Designing a minibinder against an XRE family transcriptional regulator

This site on an XRE family transcriptional regulator mixes hydrophobic side chains with acidic ones and exposed backbone. The chemical problem is to cover the greasy parts without stranding polar groups that would otherwise bond to water.

Target sequence: MAITYKPLLKLLVERGMKKMDLRTELSLGPSTIAKFDKGEYVSLEVIEKLCAFFDVQPNDIIEYVKEQEG

Starting binder: GLLDLDSPAGRAREARRFRSLYNFARFILRSAVADARRRGVRDPDRYIRDARAALREMERILSRPGFSLADERRVRALIRRFDAYARRIEAALQ

The 94-residue binder meets the target through its first and third helices. All structures and binding outcomes here come from computation, not experiment. Each variant is compared with the working design, the best so far, and residues belong to the binder unless assigned to the target.

1. Asp83 to Glu. The aspartate hydrogen-bonds to the target's Tyr41 and to the backbone of its Leu44 and Glu45. The substitution is predicted to be highly detrimental to binding. No reliable pose emerges. Aspartate probably caps the start of a target helix, where an extra methylene would misplace the carboxylate.

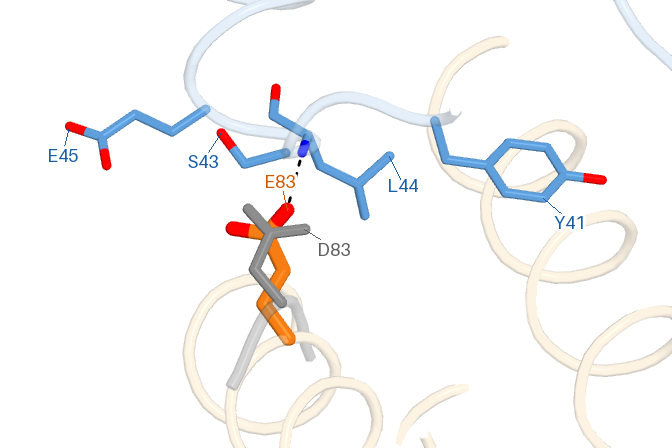
Asp83 to Glu near target Tyr41, Ser43, Leu44 and Glu45, with the old side chain gray, the new one orange and target residues blue. In every panel, a dashed line is a polar contact in that particular model; the description keeps to bonds found in a majority of the models.

2. Arg17 to Met. In helix 1, the arginine rests against target Cys51. With this substitution, contact with the target should strengthen. Methionine reaches the target's Glu48, Cys51 and Pro58, and its backbone hydrogen-bonds to target Gln57. A flexible nonpolar chain seems to suit this patch, and Met17 joins the working design.

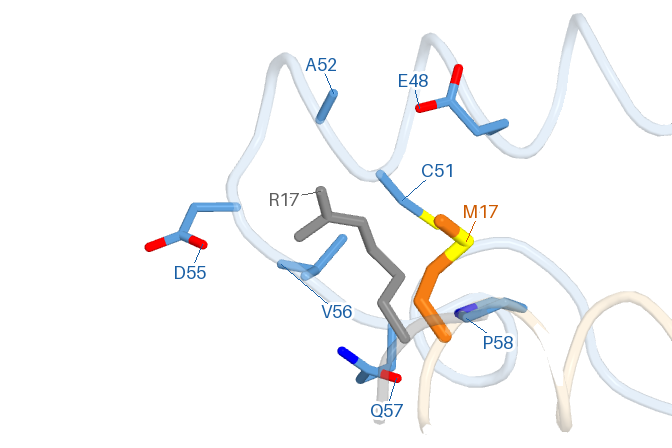
Arg17 to Met beside target Glu48, Cys51, Gln57 and Pro58.

3. Arg80 to Tyr. This helix 3 arginine lies against target Glu45. The complex is expected to form as readily as before. Tyrosine touches the same residue, suggesting that the positive charge adds little. Arg80 stays.

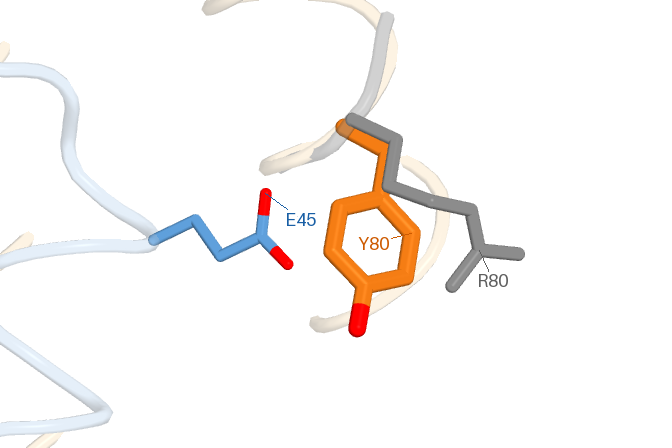
Arg80 to Tyr beside target Glu45.

4. Glu90 to Lys. Late in helix 3, the glutamate only grazes target Lys35. The substitution has a neutral predicted influence on binding and is not kept. Two positive charges now sit close together, but solvent probably screens them at this edge.

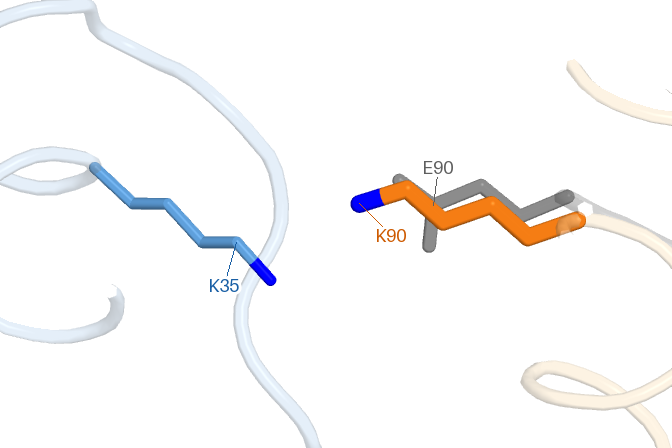
Glu90 to Lys near target Lys35.

5. Leu21 to Phe, Ala25 to His and Ile28 to Met. Along helix 1, Leu21 touches the target's Ile47, Glu48 and Pro58, Ala25 its Leu44, and Ile28 its Tyr41. With these included, the binder should fall far short of the working design. The model cannot place it with confidence. Crowding by the new rings is plausible, though no single substitution can be blamed.

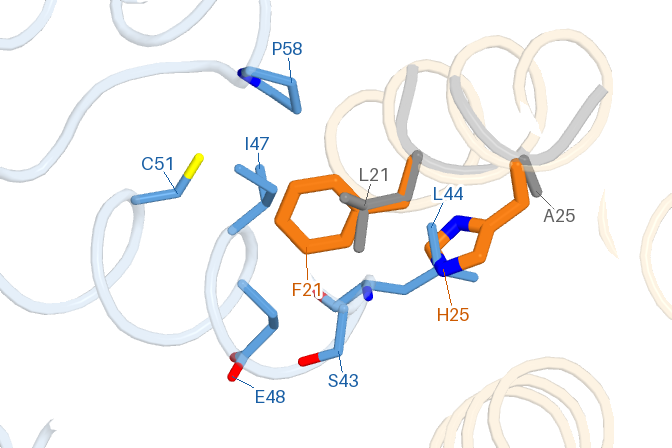
Leu21 to Phe and Ala25 to His, overlaid on the earlier pose, near target Leu44, Ile47 and Pro58.

6. Phe24 to Tyr. This helix 1 ring sits among the target's Ile3, Tyr41, Leu44, Ile47, Ile62 and Tyr64. All told, the variant is predicted to bind more strongly. Tyrosine keeps the target's Leu44, Ile47 and Ile62 and hydrogen-bonds to the backbone of its Val42. The hydroxyl likely satisfies a polar group within a greasy pocket. Tyr24 is carried forward.

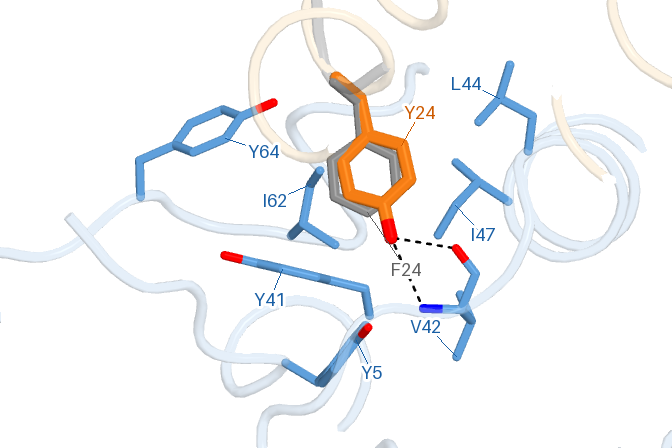
Phe24 to Tyr among target Val42, Leu44, Ile47 and Ile62.

7. Tyr24 to Arg. The tyrosine supplies that pocket packing and the bond to target Val42. Arginine is predicted to be very damaging to binding. It still touches the hydrophobic residues, but bonds to target Tyr64 instead, while Phe27 and Ser31 lose contacts. Burying a charge in place of a ring is probably costly.

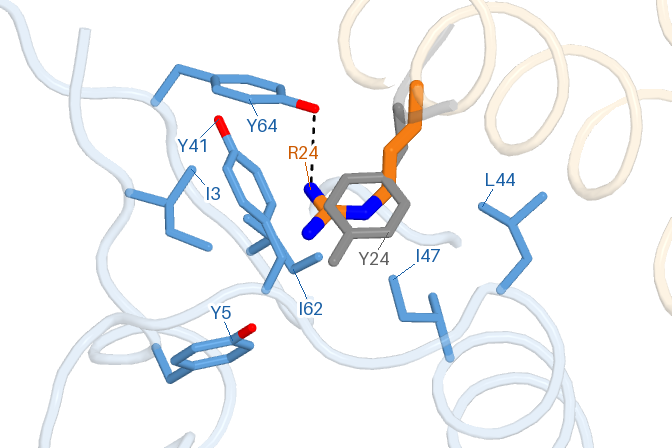
Tyr24 to Arg among target Tyr41, Leu44, Ile47, Ile62 and Tyr64.

8. Arg76 to Glu. From helix 3, the arginine forms a salt bridge with target Glu48. After this reversal, binding should persist about unchanged. Like charges now face each other and Met17 loses its contact with target Glu48, so the bridge seems to contribute little. The working design retains Arg76.

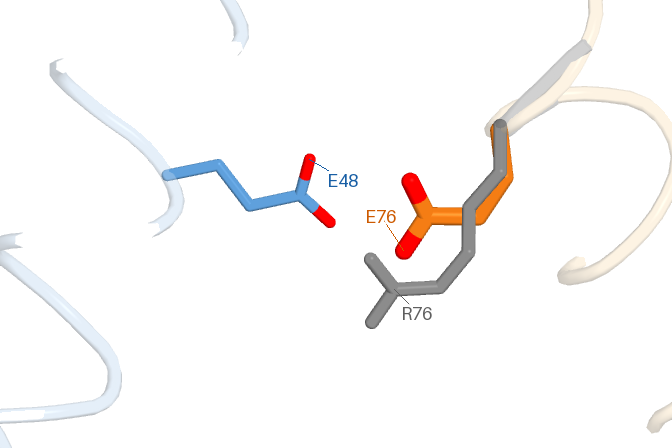
Arg76 to Glu opposite target Glu48.

9. Leu21 to Phe, Tyr24 to Leu and Phe82 to Tyr. All three original residues touch target Leu44, and Tyr24 also bonds to target Val42. The complex is expected to form far less readily. No dependable pose results. Losing the pocket ring could account for this, although Phe21 is common to this variant and variant 5.

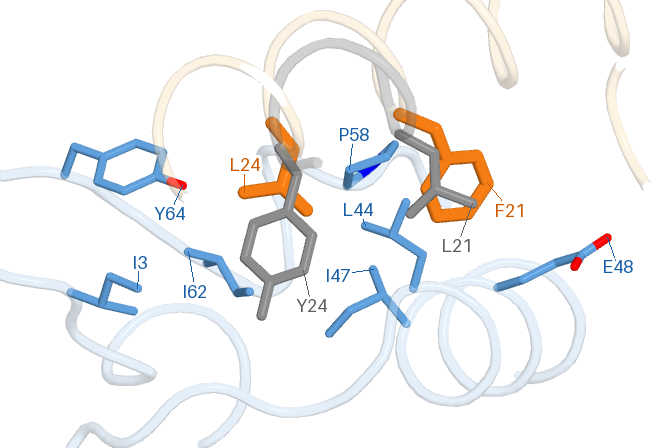
Tyr24 to Leu and Leu21 to Phe near target Leu44, Ile47, Pro58 and Ile62.

10. Asp83 to Gln. The aspartate bonds to the backbone of target Leu44 and Glu45. The substitution disfavors binding in the model. Glutamine gives up both bonds for one to target Glu48, and the distant salt bridge between Arg13 and target Asp55 disappears. A longer, neutral side chain apparently cannot cap the helix.

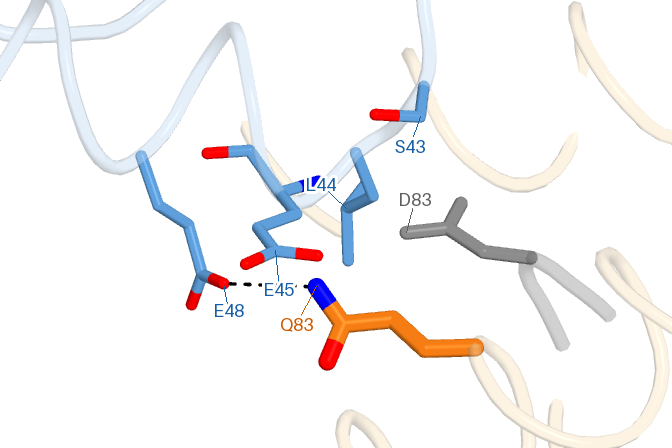
Asp83 to Gln near target Ser43, Leu44, Glu45 and Glu48.

11. Tyr24 to Gln. The ring lies against target Leu44, Ile47 and Ile62. With glutamine included, the binder should badly underperform the working design. The amide bonds to target Tyr64 but loses the target's Ile47, Ile62 and Val42. Hydrogen bonding seemingly cannot replace filling the pocket.

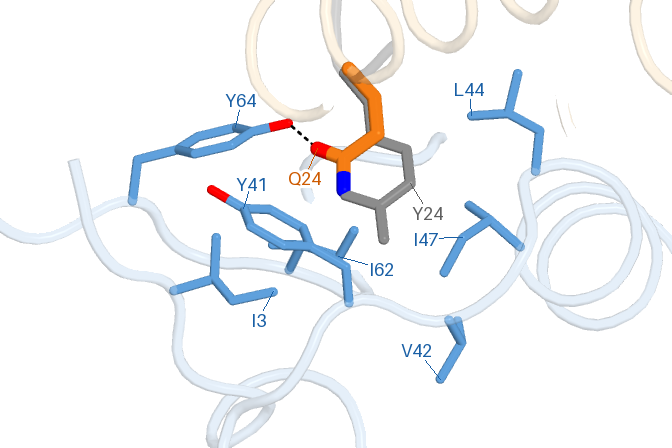
Tyr24 to Gln among target Val42, Leu44, Ile47, Ile62 and Tyr64.

12. Ile79 to Val. This helix 3 isoleucine touches target Leu44. Overall, the variant is predicted to bind no differently. Valine preserves the contact, so the missing carbon looks dispensable. Ile79 remains.

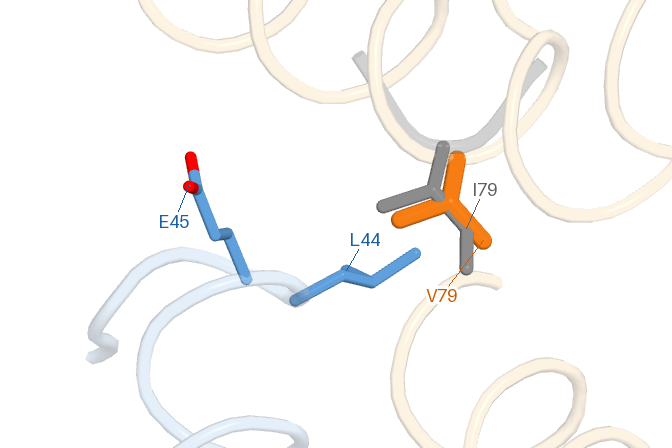
Ile79 to Val beside target Leu44 and Glu45.

13. Asp83 to Asn. The aspartate makes its backbone bonds despite sitting near the negative charge of target Glu45. The substitution is predicted to harm binding severely. Only the bond to target Leu44 survives. Asparagine has similar dimensions but swaps an acceptor oxygen for a donor, likely a poor match for backbone NH groups.

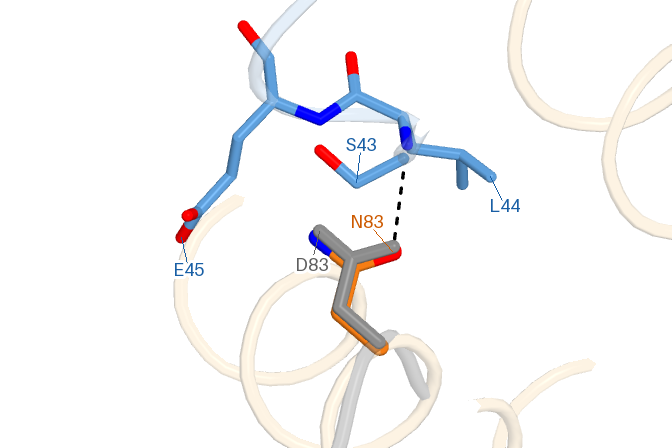
Asp83 to Asn near target Ser43, Leu44 and Glu45.

14. Ile28 to Tyr. The isoleucine leans on target Tyr41. With this change, contact with the target should weaken. The new ring also touches target Tyr41, but Phe27 and Ser31 no longer do. Its bulk may displace these neighbors, outweighing the contacts that Tyr24 gains.

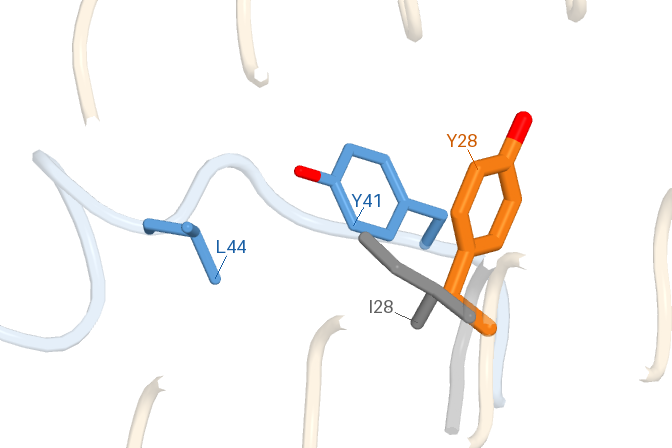
Ile28 to Tyr beside target Tyr41 and Leu44.

15. Arg16 to Lys, Leu21 to Met and Phe82 to Val. Arg16 brushes the target's Gln57, Leu21 touches its Leu44 and Ile47, and Phe82 its Leu44. The complex is expected to form less readily. Those contacts persist, and Met21 adds target Glu48 and Pro58 while Met17 loses them. The contacts do not clearly explain the decline.

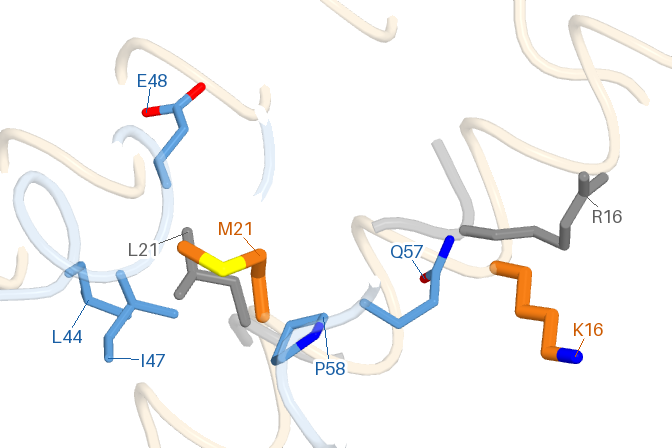
Leu21 to Met and Arg16 to Lys near target Leu44, Ile47, Gln57 and Pro58.

16. Ser20 to Gly, Ile28 to Gln and Arg80 to Glu. Ser20 rests on the target's Pro58, Ile28 on its Tyr41, and Arg80 skims its Glu45. Together, the substitutions favor binding in the model, and all enter the working design. Gln28 keeps its contact, Gly20 hardly touches the target, and Glu80 has no lasting partner. Tyr24 gains a hydrogen bond to target Tyr5 and packing with target Tyr41. The ring may be better seated, but credit cannot be divided.

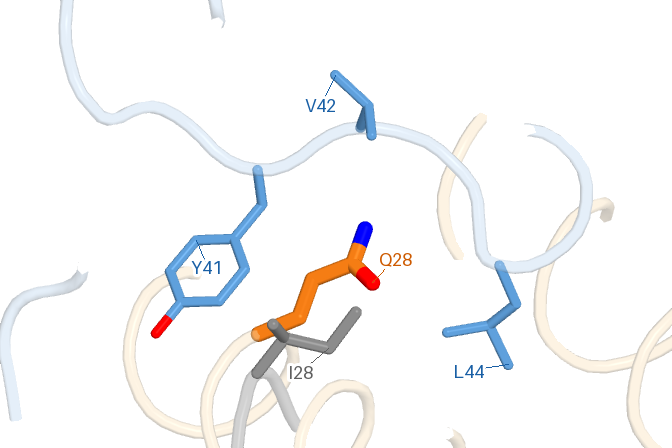
Ile28 to Gln beside target Tyr41, Val42 and Leu44.

17. Asp83 to Gly. The aspartate still bonds to the backbone of target Leu44 and Glu45. With glycine included, the binder should trail the working design. The position loses steady contact, and Tyr24 loses its bond to target Tyr5. Removing the cap is the likely cause, though the contacts leave unclear why the drop is milder than with asparagine or glutamate.

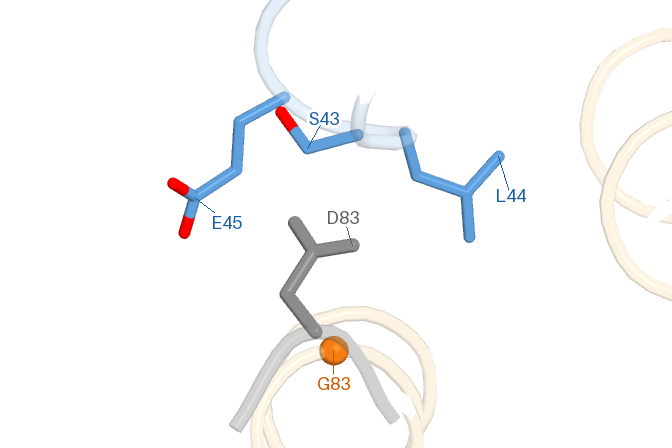
Asp83 to Gly near target Ser43, Leu44 and Glu45.

18. Ala25 to Lys, Gln28 to Val and Ala86 to Leu. Ala25 touches the target's Leu44 and Gln28 its Tyr41, while Ala86 has no regular partner. All told, the variant is predicted to bind much more weakly. Its placement is uncertain. As in variant 5, a large residue at position 25 may not fit, but neither variant isolates that effect.

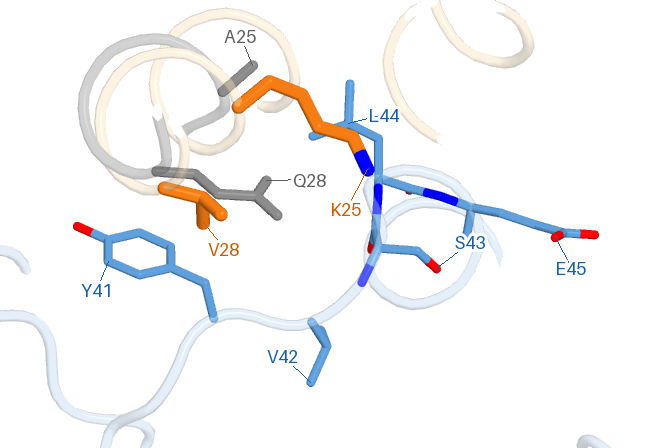
Gln28 to Val and Ala25 to Lys, overlaid on the earlier pose, near target Tyr41 and Leu44.

19. Met17 to Ala, Tyr24 to Phe and Phe27 to Trp. Met17 covers the target's Glu48 and Pro58, Tyr24 bonds to its Tyr5 and Val42, and Phe27 touches its Met1, Tyr41 and Tyr64. The combination is predicted to be detrimental to binding. Trp27 keeps the same partners, but the methionine packing and both hydroxyl bonds vanish. Those losses are the probable cause, consistent with variants 2 and 6.

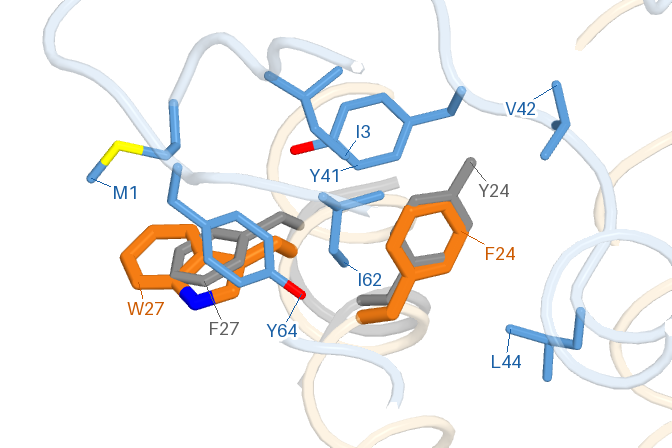
Tyr24 to Phe and Phe27 to Trp near target Met1, Tyr41, Val42 and Tyr64.

The best design is variant 16, carrying Met17, Gly20, Tyr24, Gln28 and Glu80. Its modelled interface is confident, and it is predicted to bind far better than the starting design.

Final binder: GLLDLDSPAGRAREARMFRGLYNYARFQLRSAVADARRRGVRDPDRYIRDARAALREMERILSRPGFSLADERRVRALIERFDAYARRIEAALQ

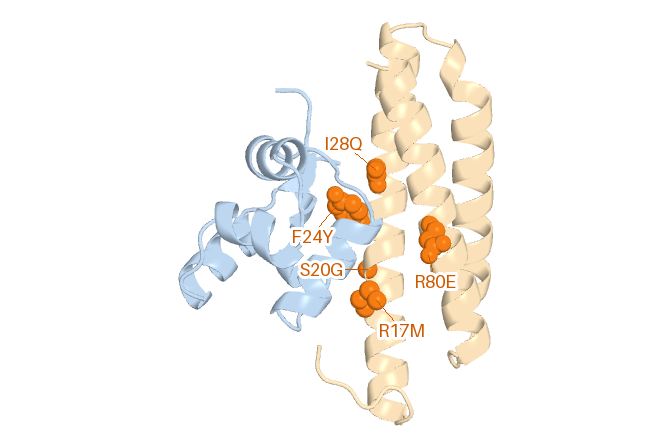
The whole final complex, with the target pale blue, the binder pale orange and side chains that differ from the start as orange spheres.

The predictions favor tyrosine at binder position 24, with its ring against target Leu44, Ile47 and Ile62 and its hydroxyl reaching target Val42 and Tyr5. They favor aspartate at 83, whose short carboxylate meets the backbone of target Leu44 and Glu45 and outperforms every replacement tried. Methionine suits position 17, beside target Pro58.

Around those anchors, the predictions support keeping Leu21, a small Ala25 and Phe82, though these change only in combinations. Position 79 accepts either isoleucine or valine, and charge at 76, 80 and 90 appears to matter little. Avoid trading the ring at 24 for a flexible polar chain, altering the length or charge of Asp83, or crowding target Tyr41 with a bulky ring at 28.